Scientist: The target is a PaaI family thioesterase from Sulfuritalea sp.

Target sequence: MTNDIPEGFKPLKRGGGYLTSLGPWYYRIDASKGGERGQMVLAIRVEDRHTNIRHIAHGGFLVSMFDTALGIVVSSSKEPPQPIVTVSLTTNFVSGAEPGDWVEAHVDLDRMGGRLAYASCTLVCGERVIMTGTGVFALMKPAVPKERTDG

Starting binder: GKQTEKEFLEVLKLIHQNKGKKALKAWKKLEPKLEEVKEEFRKNKTADNIDRIYNISYIEYWVIEFLAADPKELPMTDEIFEMLKSILEDVFAN

Here is the predicted structure of the unmutated complex.
């Protein structure tokens, strides 16, 4: 099995310590979604370290990918990005992912309301569905830079 | 171009060094220049240019968050600084 990255994907450099520890992550822009802004498709090649004792991708790893993909699409639907926090995730573990599988997260932004955003996500490996579900995100007030008097 | 990249990097460095007053001043000068850069990318909506806009906006988001926050609550760590610097380099690379 080669570590080939499908055409169009780039290494994702975003994230904090937790997300980076699960990487390397990859992404591409899907111009067919998100209107003129396009939309990110998050992806990863599953490795042995992502697996549970039965040697399939850990459910928590899949949920971490799921939450991240949803959050990126919701936050980046605005410019500047909309600050958010996860309120709920509902997931269905449809089939396992194994080491060597290229898994992609495909998000549909269902609604940007006044206080909440709703989005759906499917994790796939080729035609095989790994996970389906939805997320609800609270829309946080944008930060405002502070005037400072200290040095 | 290269001047805008340098100015953006300087803002990141100032935040990283906890020089919030200087960082805010530099940010206010830079912000309108970044809007011009993004507008030029919007005129040619290739996948790469859309990605560049996303990456600029991601760094802007974190700059605004750091400038809004108490440094004791949200410091720009070495890891975050290097991440943002690397993304910035990609935006202006050919």

Colleague: Every structure here, and every gain, loss or tie, is computed rather than measured.

Scientist: How does the binder fare in round one, with K38→D + L67→F?

Colleague: It comes out far behind in the prediction. Binder K38 forms a salt bridge with target E79; aspartate loses it and carries the same charge as that partner. Binder F67 still rests against target P145 but lacks leucine's backbone hydrogen bonds to target K146 and R148. Either edit could be responsible.

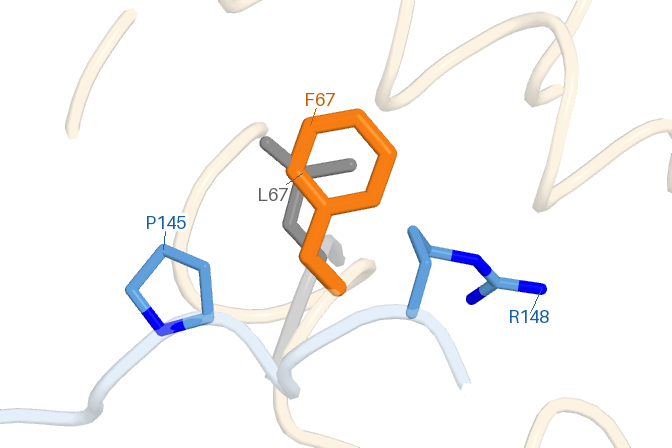
Binder L67→F near target P145 and R148, with the old side chain gray, the new one orange and target residues blue. The close-ups each come from a single predicted structure, whose polar contacts are dashed; the text goes by what most predictions agree on, which may be fewer bonds.

Scientist: What about I50→V + A69→S?

Colleague: That is predicted to be very damaging. Both positions keep their contacts, with target I29 and R148 respectively, but binder Y54 loses its hydrogen bonds to the backbone of target R37 and G38. The shorter valine may let this nearby tyrosine shift, though serine could also contribute.

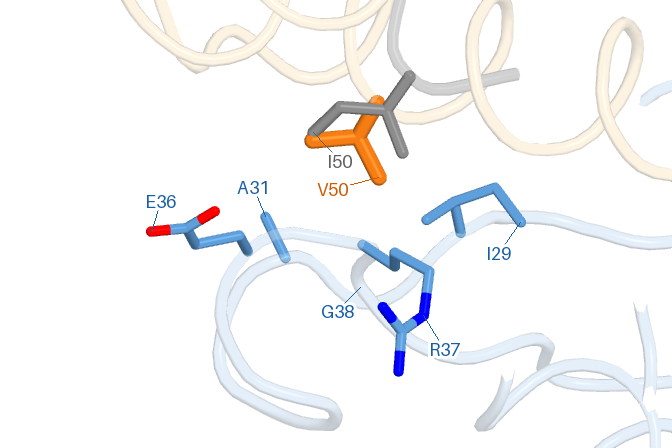
Binder I50→V near target I29, R37 and G38.

Scientist: And D51→S alone?

Colleague: It is predicted to stabilize the complex, so this becomes the parent, the design that further edits build on. Serine keeps aspartate's hydrogen bond and packing with target Y27 while giving up a salt bridge to target K10. Binder Y54 also gains contacts with target R14 and M40. Perhaps a neutral hydroxyl is easier to shield from water than a charge.

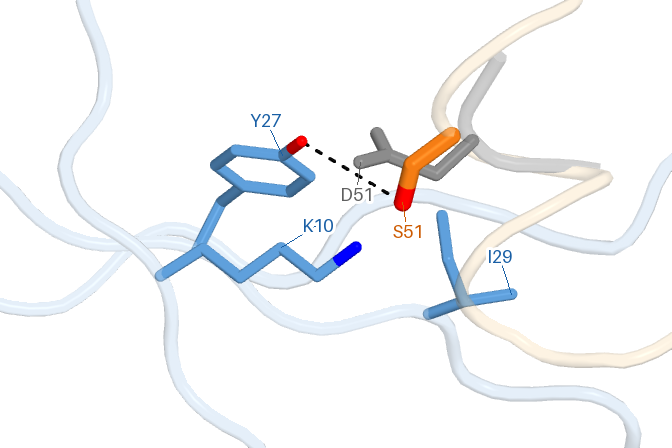
Binder D51→S beside target K10, Y27 and I29.

Scientist: What does D48→W + L67→I do to that parent?

Colleague: It makes a much poorer predicted binder, with no reliable placement on the target. Tryptophan cannot reproduce binder D48's salt bridge to target K10, and isoleucine's branching might disturb the backbone pairing with target K146.

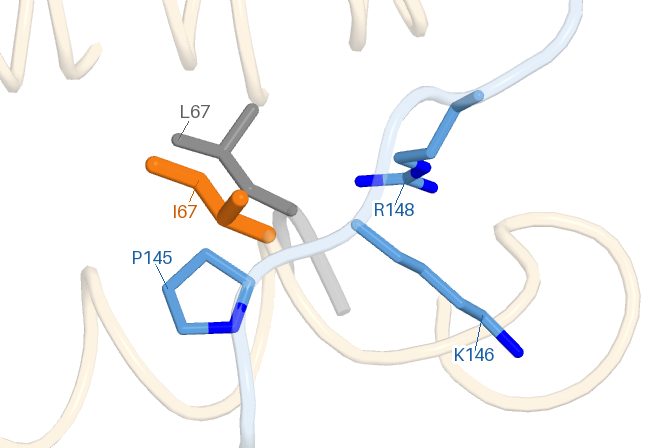
Binder L67→I with target P145, K146 and R148.

Scientist: How about T4→V + E5→K + K72→E?

Colleague: Together they are predicted to be helpful and are carried forward. None of these positions steadily touches the target, before or after. Elsewhere, binder G20 and K21 gain backbone hydrogen bonds with target D150, but the contacts don't explain how the edits bring that about.

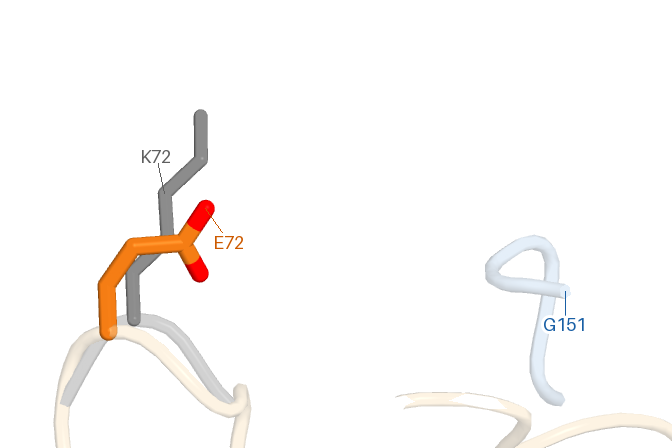
Binder K72→E with target G151.

Scientist: What happens with F66→S + M83→D?

Colleague: The pair is predicted to destabilize the complex. Binder M83 lies against target R14, whereas aspartate only grazes target K13. These basic residues have long hydrocarbon stems, so packing may matter more here than opposite charge. Binder position 66 hardly reaches target R148 either way, though losing its ring could weaken the binder's fold.

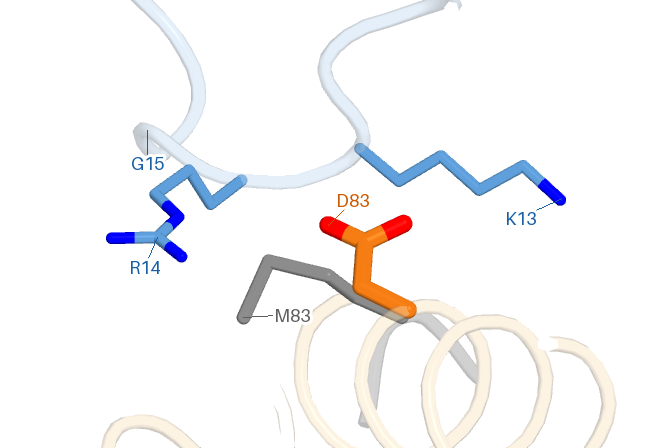
Binder M83→D beside target K13, R14 and G15.

Scientist: And S51→V?

Colleague: Valine comes out behind in the prediction. It still contacts target Y27 but cannot hydrogen-bond to it, and binder Y54 loses its backbone bond to target R14. With serine ahead of both aspartate and valine, I infer that this spot suits something small, polar and uncharged.

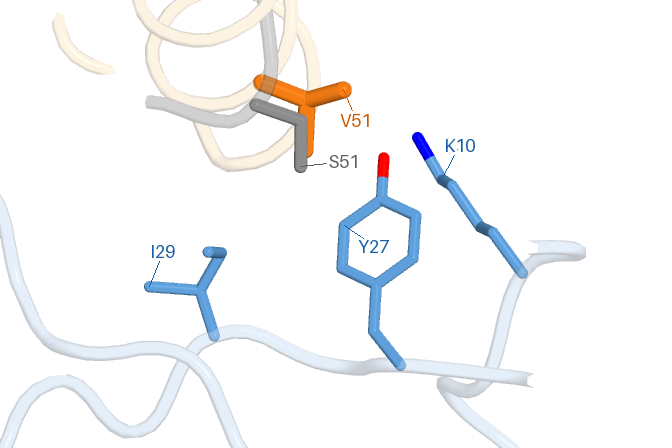
Binder S51→V beside target K10, Y27 and I29.

Scientist: Round eight is M83→L + I87→N. What follows?

Colleague: It is predicted to be advantageous and becomes the parent. Binder L83 lies against target K13 as well as R14. Binder N87 keeps isoleucine's packing against target K13, and its amide adds a hydrogen bond to that residue's backbone. Meanwhile, binder N55 takes over from S51 in hydrogen-bonding to target Y27. A closer fit to the target loop may explain the gain, but neither edit is isolated.

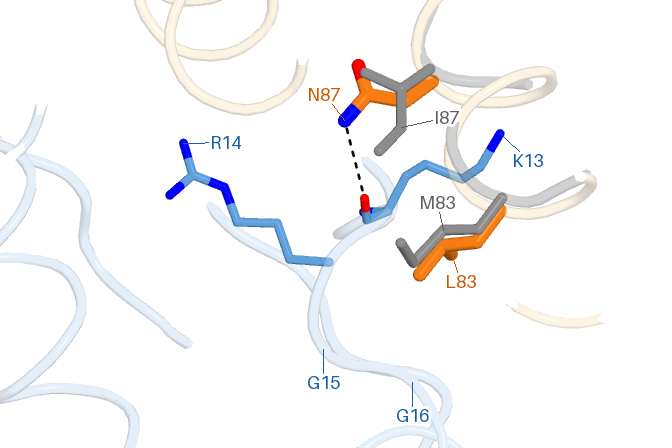
Binder M83→L + I87→N along target K13 through G16.

Scientist: What of N18→L + G20→H + I64→F?

Colleague: That combination is predicted to be harmful. Binder L18 loses asparagine's faint contact with target D150 and G151. Binder H20 leans on target R148 but loses glycine's backbone bonds to target D150, possibly because a side chain hinders close approach. Binder F64 retains target P145 as a partner but loses A143.

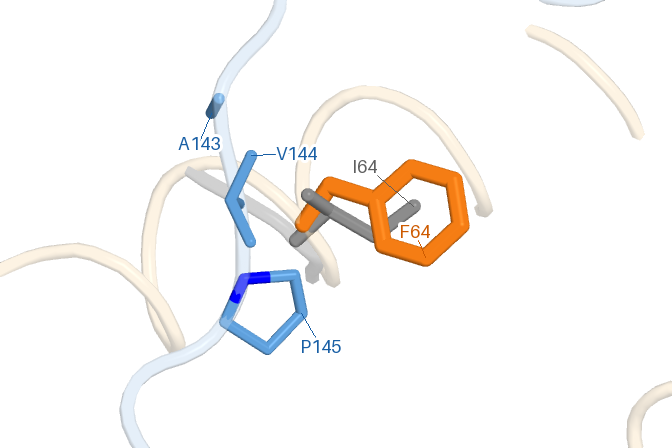
Binder I64→F near target A143, V144 and P145.

Scientist: And D48→A + E65→Y?

Colleague: It falls far behind in the prediction, and its position on the target is uncertain. Alanine removes the charge that pairs with target K10, while tyrosine adds bulk where binder E65 only brushes target A143. Both replacements of binder D48 fare badly, but each comes with another edit.

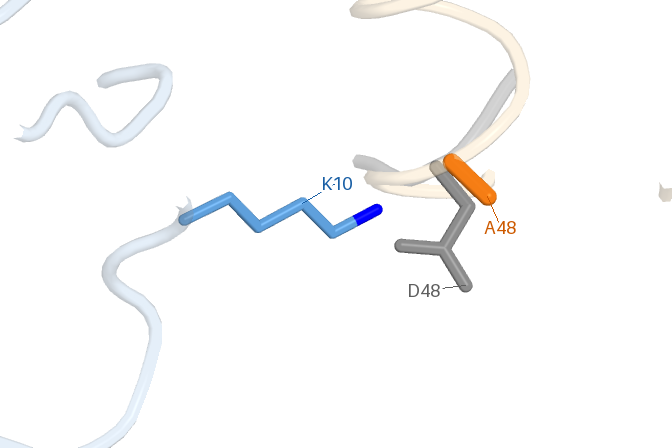
Binder D48→A with target K10.

Scientist: What about S51→D + L83→M + N87→I, restoring those starting residues?

Colleague: This is predicted to destabilize the complex greatly. Binder D51 regains its salt bridge to target K10 and hydrogen bond to Y27, and binder M83 still meets target K13 and R14. However, binder positions 87, 55 and 58 lose hydrogen bonds to target K13, Y27 and G15, respectively. The restored bonds apparently cannot compensate.

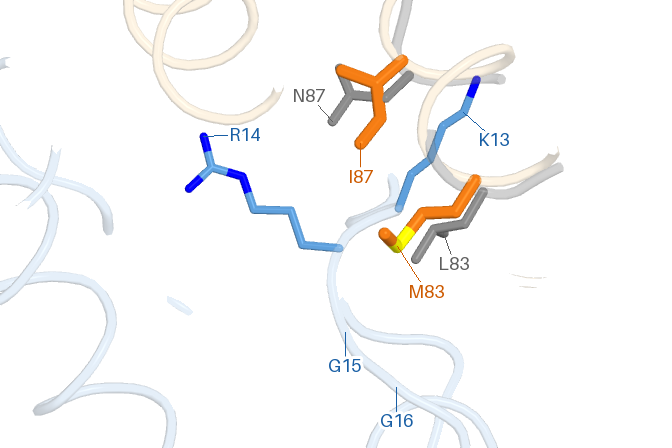
Binder L83→M + N87→I along target K13 through G16.

Scientist: How does K21→H + E65→L + F66→Y fare?

Colleague: It is a far poorer predicted binder, without a trustworthy bound arrangement. In the parent, K21 lies against target R148 and pairs with the backbone of target D150, while the other positions make only glancing contact. The cause remains unclear.

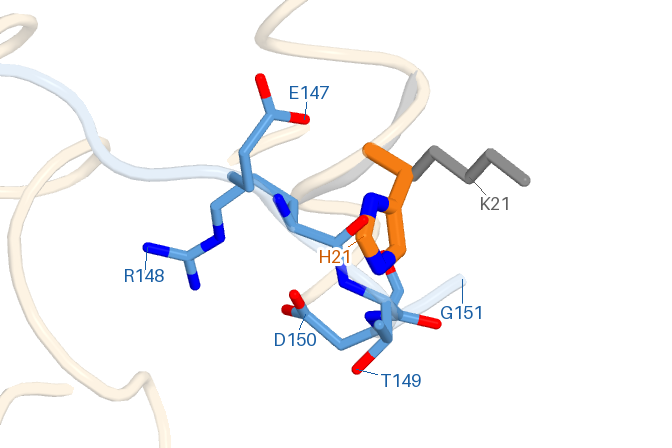
Binder K21→H, overlaid on the earlier design's pose, near target R148 and D150.

Scientist: And K21→S + Y58→M + E79→R?

Colleague: Those edits are predicted to be very harmful, and no dependable pose emerges. Serine shortens the side chain resting on target R148. In the parent, Y58 contacts target R14 and hydrogen-bonds to the backbone of target G15, while binder E79 bonds to the backbone of target G17. Methionine lacks the hydroxyl and arginine reverses the charge, so the hold on this glycine-rich loop may suffer.

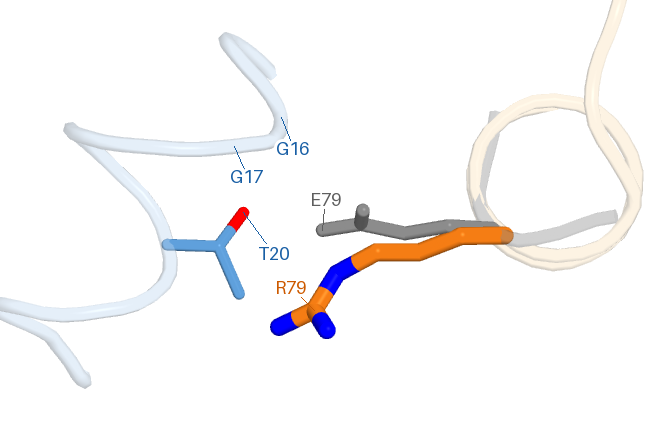
Binder E79→R, overlaid on the earlier design's pose, near target G16, G17 and T20.

Scientist: What does K45→R + E79→S + L83→M do?

Colleague: It is predicted to be tolerated, about level with the parent, which stays. Binder R45 keeps lysine's salt bridge to target E36 and adds a hydrogen bond to its backbone. Binder S79 loses the bond to target G17, while binder M83 reaches target G15 in addition to K13 and R14. Gains and losses may cancel.

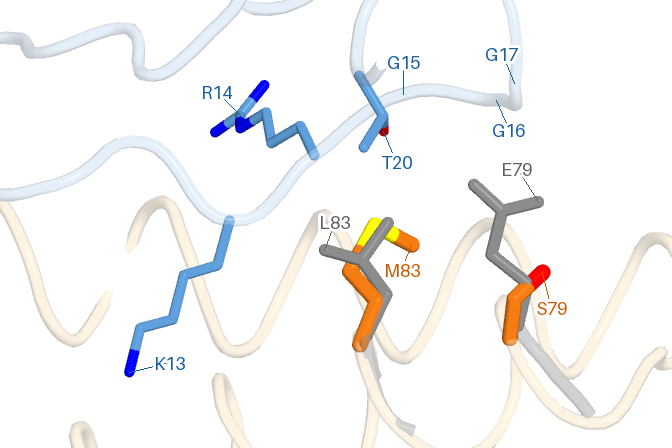
Binder L83→M + E79→S near target K13 through G17.

Scientist: And Y54→F + I64→Y?

Colleague: The pair is predicted to be harmless but brings no clear gain, so the parent is unchanged. Without its hydroxyl, binder position 54 loses the bonds to the backbone of target R37 and G38. Its ring still sits against target I29, M40 and S76, and its backbone now bonds to target R14. Binder Y64 keeps contact with target P145 but loses A143. Aromatic packing may be the main job at position 54.

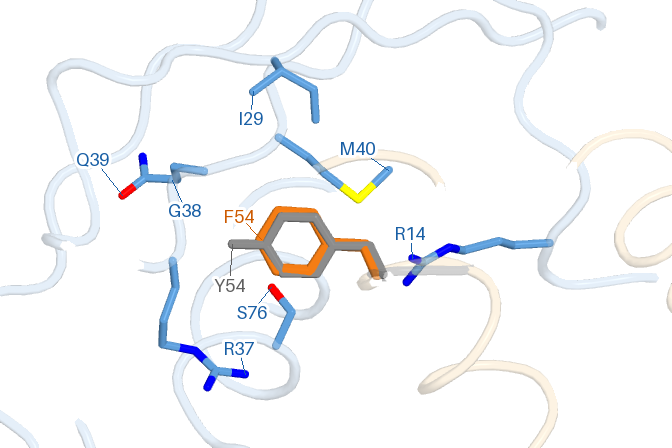
Binder Y54→F among target I29, R37, G38, M40 and S76.

Scientist: Which design is best overall?

Colleague: The one from round eight, a far better predicted binder than the start. It carries T4→V + E5→K + D51→S + K72→E + M83→L + I87→N.

Its sequence: GKQVKKEFLEVLKLIHQNKGKKALKAWKKLEPKLEEVKEEFRKNKTADNISRIYNISYIEYWVIEFLAADPEELPMTDEIFELLKSNLEDVFAN

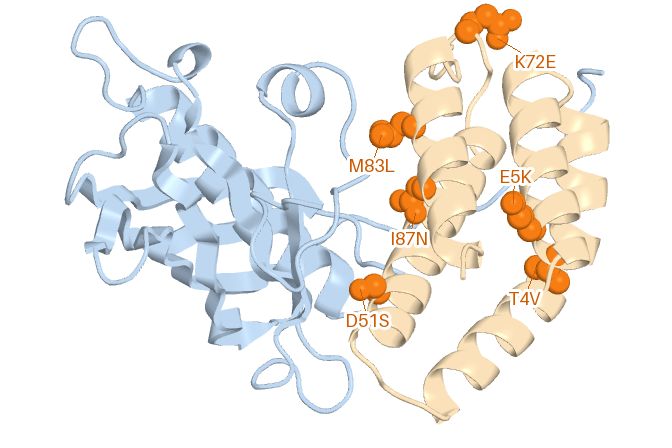
The whole final complex, with the target pale blue, the binder pale orange and side chains that differ from the start as orange spheres.

Scientist: So what does this target want from a binder?

Colleague: The predictions favor a helix with an aromatic ring at binder position 54 against target I29 and M40, and a small, neutral, polar residue at 51 beside target Y27. Only the preference at 51 rests on single edits. Along the target loop from K13 to G17, they favor leucine or methionine at binder position 83, with side chains such as binder Y58 and N87 hydrogen-bonding to the loop's backbone.

The target's tail is held in the model by backbone bonds from binder G20, K21, L67 and A69, while binder K38, K45 and D48 complement the charges of target E79, E36 and K10. The predictions disfavor aspartate or valine at binder position 51 and, less certainly, aspartate at 38 or 83, bulk at 20, and replacing K21, D48 or L67.